User: What is the target?

Reply: It is RsmD, a 16S rRNA (guanine(966)-N(2))-methyltransferase from an Acidimicrobiia bacterium.

User: Here are the sequences, the binder being a 66-residue minibinder.

Target: MTRIIAGQARGRRLRVPRGDRVRPTADRVRESIFAALGSHGDLTGAAVLDAFAGSGALGLEALSRGAAHATFVERHRGTAAVLEANIAALDFGDRCRVVRGDALRWLATAGESFDVAFCDPPYDFPDHGWERLLGRLRANILVVESDRAVPAHPAWLVISERRRGSTVVQMATPRTAGDDETSAAAPGRD

Starting binder: MTEEEYRARFGMSQEEARELAREMAAALSDPGRPPERKEEIRAMLRRNEGNLPFSLEVVEKRVLRQ

The predicted pose of the binder on its target:
């Protein structure tokens, strides 16, 4: 049974989809992720993306720890229903947006930036999917959870990598986000 | 249906589904929860009919039995 580890909703239970294609993030791995995030500042007021939301464990943990808002992307209707039920049980509805759709497609048109983005795609997510995801995603800090280190990408500087058994967690920051003076986007619009 | 089929269909065990339905009923019965937050639960249950193992009607019947 998965539970929120810390913050406003500490100890609250989450319903977690189970099956061959969906594996819940272990409490130890999630605790490690948020300890590492704490080294880069607290989550208070953060806008968070949970790009492969599942039950929402990562995004809901961030909200419990003080994030202002979380966007959850989940393509599977049944899984999204479980996610929405978890949000409702925690009374977090006014700080959540659930996008029912494919993360790659949504990111191609969303045009949004986040303070923290979590990417925990399904088992066997291919290298070309990672390449597209990393090229489209805009965040100040990216957290990746996978069964292997993901391919290097020129947009991202990996600043930490931790291994927990068969799980690899990487944190990255934008390599050129603040230095792209040729971009049409105006600084400070976020 | 088997426990495995149930989990494949709904993403939770039958016991977890009963616990969740009780949680939803408790939230709807909570005098401390604002009415708009209760209405969010009702809307969520209606929107997810067929994808969750229980409906708004089932949850509301649990409320009335209390």
């Amino acid at each position: 049974m998965t539970r929120i580890i810390a913050g406003q909703a500490r100890g609250r239970r989450l319903r977690v989809p189970r099956g061959d294609r969906v594996r819940p993030t272990a409490d130890r791995v999630r605790e490690s992720i948020f300890a590492a995030l704490g080294s880069h500042g607290d989550l208070t007021g953060a806008a968070v993306l949970d790009a492969f939301a599942g039950s929402g464990a990562l995004g809901l943990e961030a909200l419990s720890r003080g994030a202002a808002h979380a966007t959850f992307v989940e393509r599977h209707r049944g899984t999204a229903a479980v996610l929405e039920a978890n949000i409702a049980a925690l009374d977090f509805g006014d700080r959540c947006r659930v996008v029912r759709g494919d993360a790659l497609r949504w990111l191609a048109t969303a045009g949004e930036s986040f303070d923290v983005a979590f990417c925990d795609p399904p088992y066997d997510f291919p290298d070309h999917g990672w390449e597209r995801l990393l090229g489209r995603l805009r965040a100040n800090i990216l957290v990746v959870e996978s069964d292997r280190a993901v391919p290097a990408h020129p947009a991202w500087l990996v600043i930490s990598e931790r291994r927990r058994g068969s799980t690899v967690v990487q944190m990255a920051t934008p390599r050129t986000a603040g230095d792209d003076e040729t971009s049409a986007a105006a600084p400070g619009r976020d | 249906m088997t426990e495995e089929e149930y989990r494949a269909r709904f993403g939770m065990s039958q016991e977890e589904a009963r616990e969740l339905a009780r949680e939803m009923a408790a939230a709807l019965s909570d005098p401390g929860r604002p009415p708009e937050r209760k209405e969010e639960i009702r809307a969520m249950l209606r929107r997810n009919e067929g994808n969750l193992p229980f409906s708004l009607e089932v949850v509301e019947k649990r409320v009335l039995r209390q």

What is the site like?

Reply: The target offers a helical stretch with A81, E84, A85, A88 and A89, flanked by basic loop residues, including R12, R13 and R15, and the acidic D91 and D94. All structures and shifts in binding here are predictions, not measurements.

User: How does the binder change E40Q look for binding?

Reply: Promising: predicted binding improves. E40, in helix 3, only grazes the target's G93, whereas Q40 hydrogen-bonds to the target's D94. A neutral amide can donate a hydrogen bond to an aspartate that a glutamate would repel, which may explain the gain. This mutant becomes the reference.

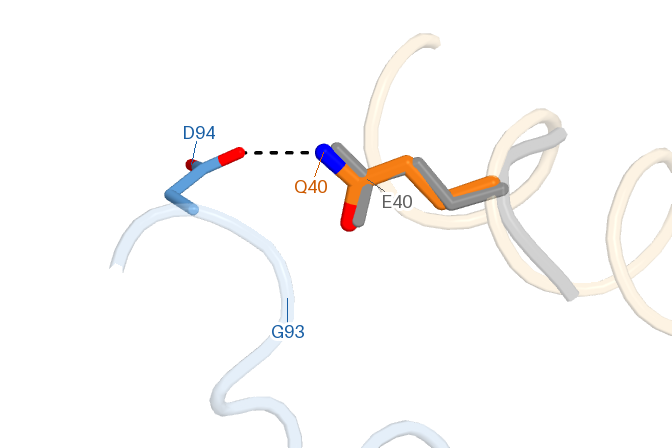
E40Q near the target's G93 and D94, with the old side chain gray, the new one orange and target residues blue. Here and below, any dashes link polar atoms that lie close in one sampled model; some don't hold up in repeat predictions, and the text doesn't count them.

User: Where does M24A land relative to the reference?

Reply: Far below it in the predictions. M24, in helix 2, rests against the target's A88 and A89, while A24 makes no lasting contact. Alanines are so small that the binder probably has to supply the bulk to cover them. The reference keeps M24.

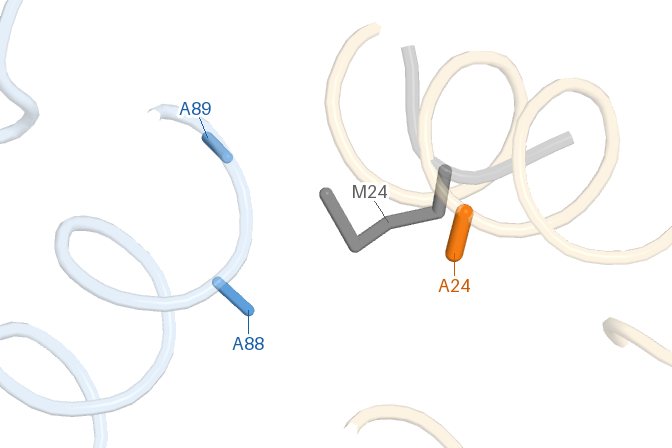
M24A with the target's A88 and A89.

User: Tell me whether F10Y gains or loses affinity.

Reply: Neither; predicted affinity is about the same. Both rings at this helix 1 position only brush the target's V82, so the added hydroxyl seems to have little to work with. F10 stays.

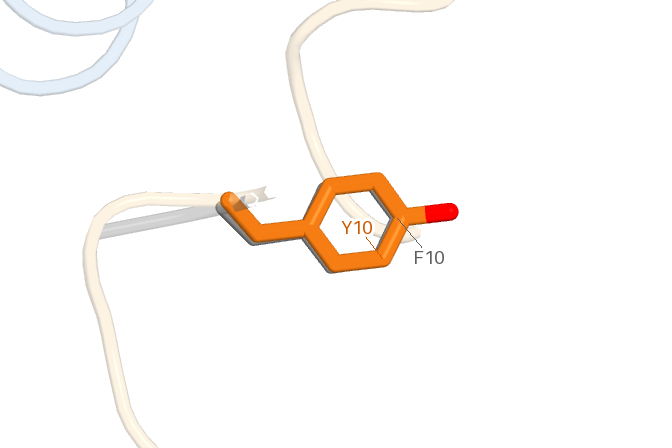
F10Y, with no target residue close enough to be drawn.

User: How does E19D/L20Q/E23Q look?

Reply: Very poor; predicted binding deteriorates sharply, and the mutant cannot be placed reliably on the target. In the reference, all three helix 2 residues meet the target's R15: E19 and E23 through salt bridges, L20 through packing. E19 also pairs with the target's R13. Shortening one acid, neutralizing the other and making the leucine polar could each hurt, but their effects cannot be separated. None is kept.

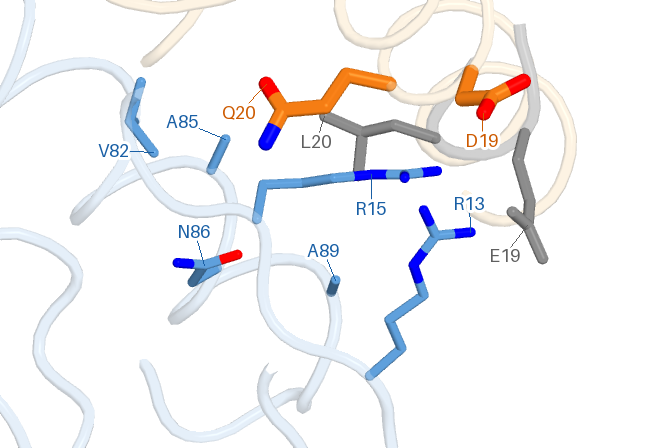
L20Q and E19D, with target residues including R13, R15 and A85.

User: Where does E23M/Q40L/R47L land?

Reply: Far below the reference, with no dependable predicted complex. Hydrophobic side chains cannot make the three polar links being replaced: E23 to the target's R15, Q40 to its D94, and R47, in helix 3, to its E84. That is a plausible cause, though no single change can be blamed. The reference stands.

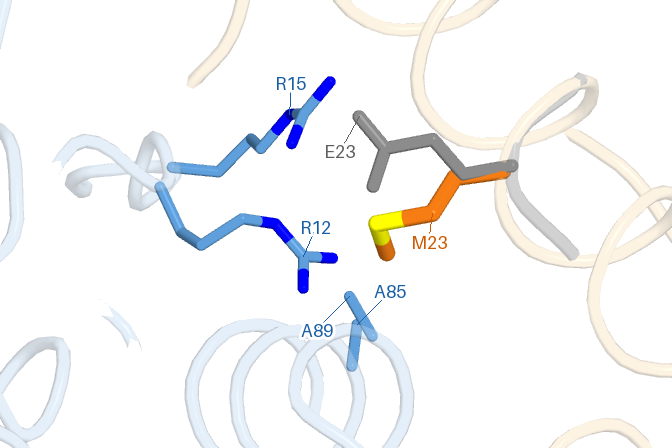
E23M, with the mutant laid onto the earlier design's pose, near the target's R12, R15, A85 and A89.

User: Does E19F gain or lose affinity?

Reply: It is predicted to lose a great deal. The ring lies against the target's R13 and R15, but the salt bridges to both are gone, and several contacts shift elsewhere. Aromatic rings can pair well with arginine, yet here that appears a poor substitute for opposite charge. E19 stays.

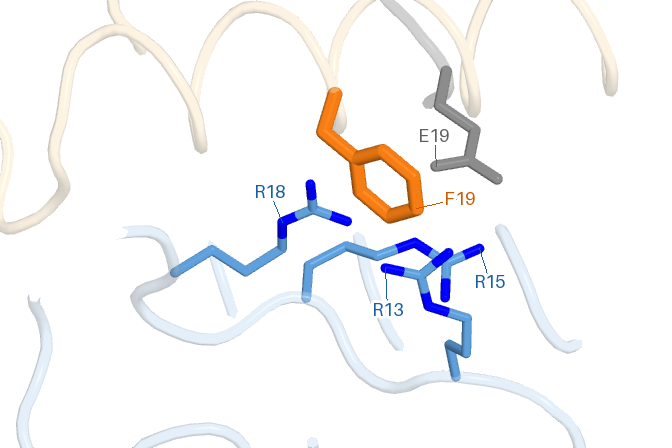
E19F with the target's R13, R15 and R18.

User: How does E4D look for binding?

Reply: Unremarkable, with predicted binding essentially unchanged. Neither acid at this helix 1 position makes a persistent contact with the target, so length probably matters little. The change is not adopted.

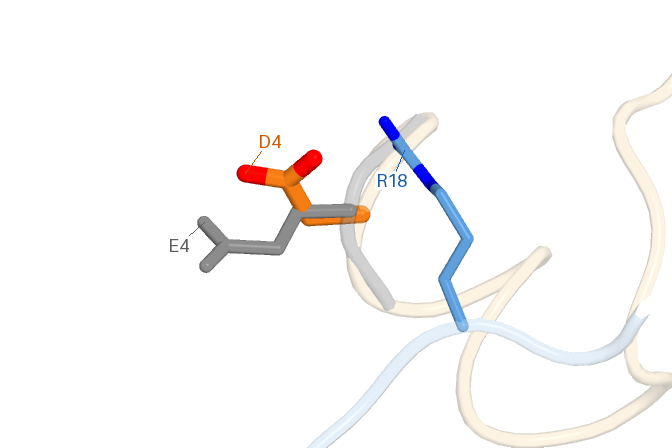
E4D with the target's R18.

User: And where does E23D land?

Reply: Far below the reference in the predictions. D23 still forms a salt bridge with the target's R15, as E23 does, so the contacts do not explain the drop. Being one carbon shorter might strain the pairing, but that is conjecture. E23 is retained.

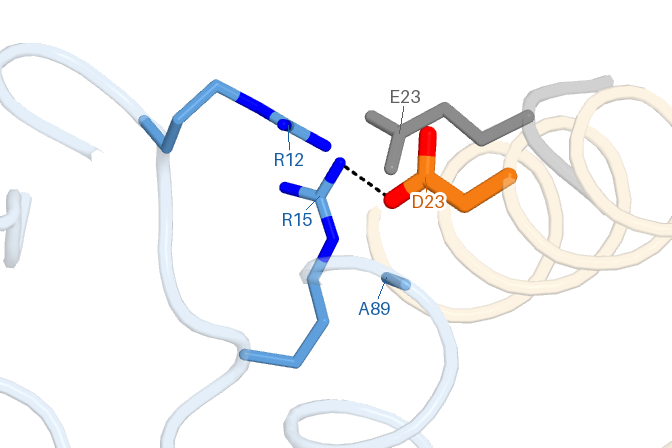
E23D with the target's R12, R15 and A89.

User: Tell me whether R33D gains or loses affinity.

Reply: It loses predicted affinity. R33, in the loop between helices 2 and 3, lies against the target's D91 and forms a salt bridge with it. D33 holds no contact, and presumably brings an unwelcome negative charge toward that acid. R33 remains.

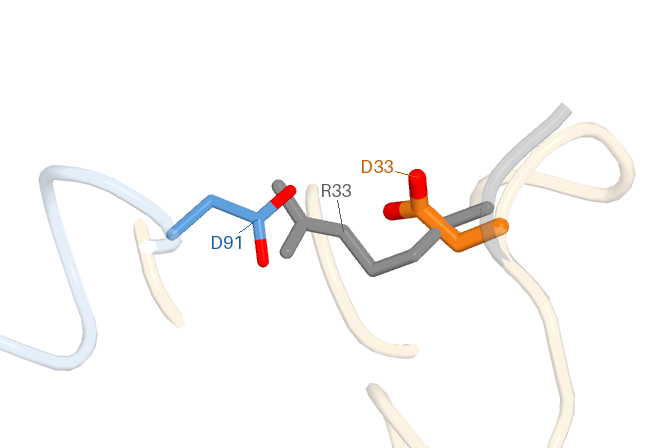
R33D with the target's D91.

User: What is the outlook for M44W?

Reply: Very poor; predicted binding falls steeply, and no trustworthy pose emerges. M44, in helix 3, nestles against the target's E84 and A85. Methionine is slender and flexible, and a broad, rigid indole may not fit that space. The change is dropped.

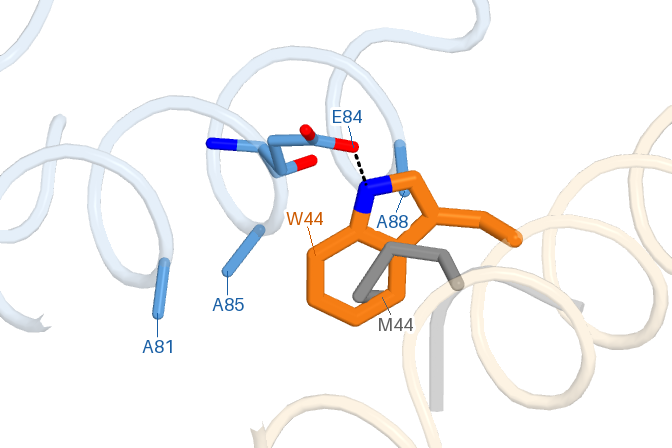
M44W with the target's A81, E84, A85 and A88.

User: Where does M44R land?

Reply: Far below the reference, again with an uncertain predicted pose. Arginine could in principle pair with the target's E84, but it also brings charge to where methionine covers A85. Taken with M44W, this suggests the position needs both a nonpolar side chain and modest size. M44 stays.

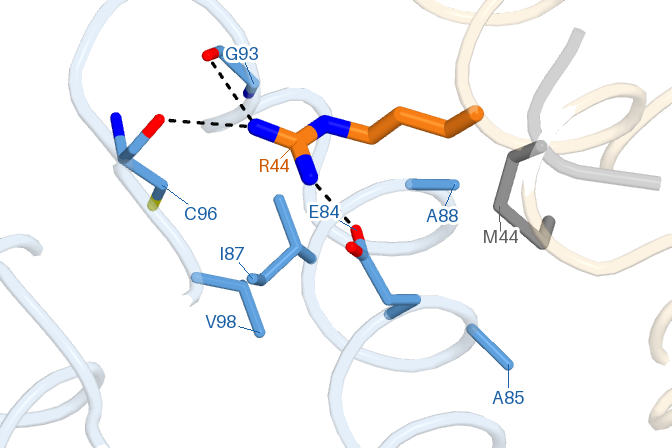
M44R with target residues including E84, A85 and A88.

User: Does E19Y gain or lose affinity?

Reply: It loses heavily in the predictions, and its placement is unreliable. Tyrosine's hydroxyl can hydrogen-bond, but it lacks the charge that pairs E19 with the target's R13 and R15. As with phenylalanine, losing those salt bridges is the likely cause. The reference keeps E19.

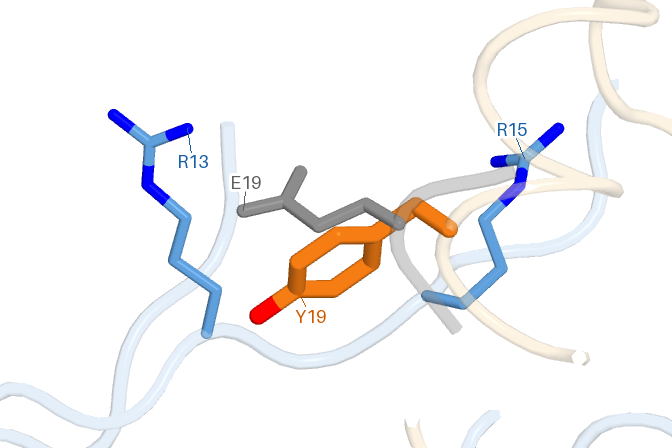
E19Y with the target's R13 and R15.

User: How does M24F look for binding?

Reply: Promising: binding is predicted to improve. F24 keeps methionine's contacts with the target's A88 and A89 and also reaches A85. A flat ring plausibly covers this alanine patch more fully, which fits the loss seen with M24A. Elsewhere, the binder's E23 gains a salt bridge to the target's R12 and R37 a hydrogen bond to the backbone of D91, while N48 loses one to the target's R100. This mutant, carrying E40Q/M24F, is the new reference.

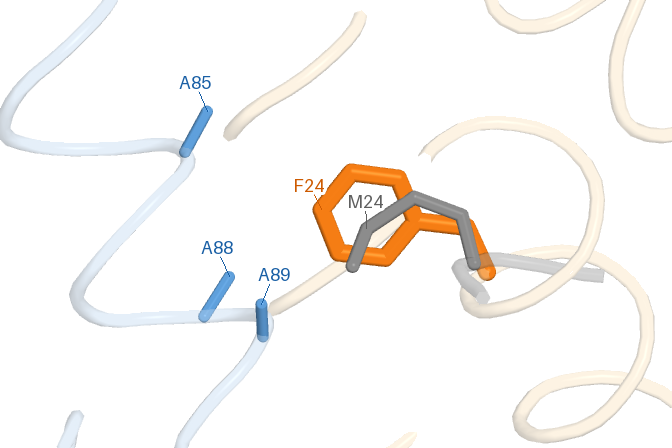
M24F with the target's A85, A88 and A89.

User: Where does A8E/A27K/Q40E land?

Reply: Above the reference in the predictions. Neither alanine has a steady target contact. E8, in helix 1, just skims the target's R21, while K27, in helix 2, lies against the target's A89, hydrogen-bonds to its backbone and forms a salt bridge with D91. Restoring E40 gives up the hydrogen bond to the target's D94, and the binder's E23 loses its bridge to R15. Lysine's long chain and charged tip suit an alanine beside an acid, but the gain can only be credited to the three changes together. All are carried into the reference.

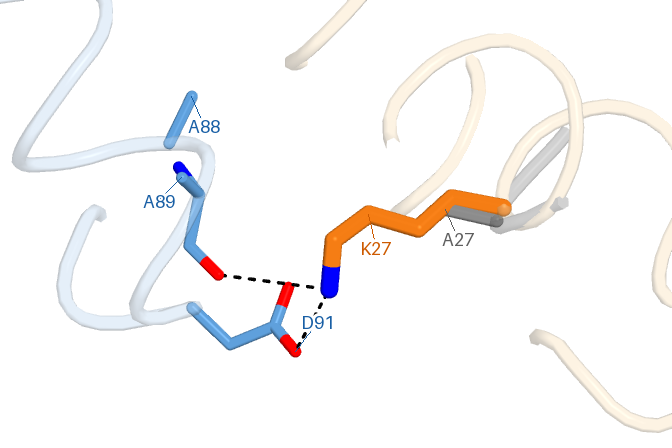
A27K with the target's A88, A89 and D91.

User: Does R47K gain or lose affinity?

Reply: Neither; computed affinity is about level. K47 keeps the salt bridge to the target's E84 and also leans against it, while the binder's R37 loses its bridge to the target's D91. Either positive side chain seems to serve at position 47, and R47 stays.

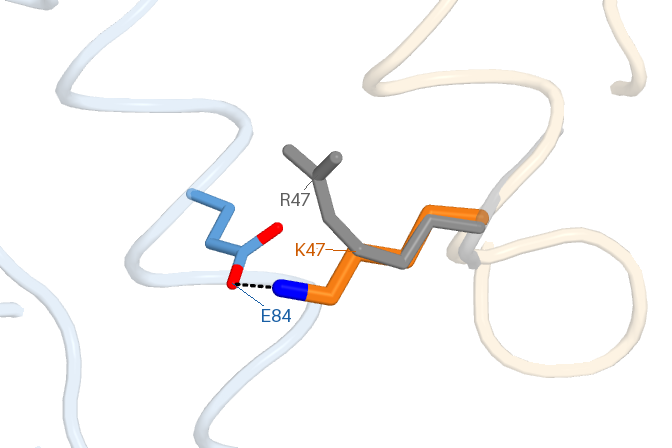
R47K with the target's E84.

User: Which design is best overall?

Reply: The one carrying A8E/M24F/A27K, with position 40 back to its original glutamate. Its predicted binding is far better than the start's, and its interface is modelled with confidence.

Final binder: MTEEEYRERFGMSQEEARELAREFAAKLSDPGRPPERKEEIRAMLRRNEGNLPFSLEVVEKRVLRQ

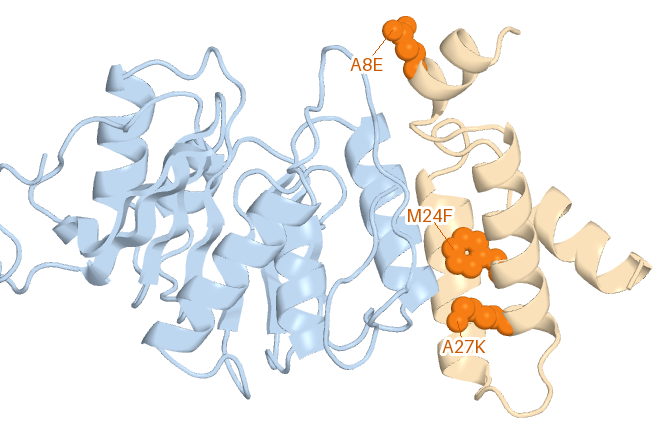
The whole final complex, with the target pale blue, the binder pale orange and side chains that differ from the start as orange spheres.

User: So what does this target want from a binder?

Reply: The predictions favor a nonpolar center with matched charges on either side. In the center, binder F24 covers the target's A85, A88 and A89, and M44 sits against E84 and A85. Avoid shrinking position 24 to alanine, or putting tryptophan or arginine at 44.

Toward the target's R12, R13 and R15, the predictions favor glutamates at binder positions 19 and 23, with L20 alongside, though that leucine is never changed alone. Avoid aromatics at 19 and aspartate at 23.

Toward the target's acids, they favor positive side chains: R33 facing D91, where aspartate does worse, and arginine or lysine at 47 facing E84. The best design also sets K27 against D91 and R37 against D91 and D94, though neither is tested in isolation. Glutamine at 40 helps as a single change but is not essential, and conservative swaps at binder positions 4 and 10 make little predicted difference.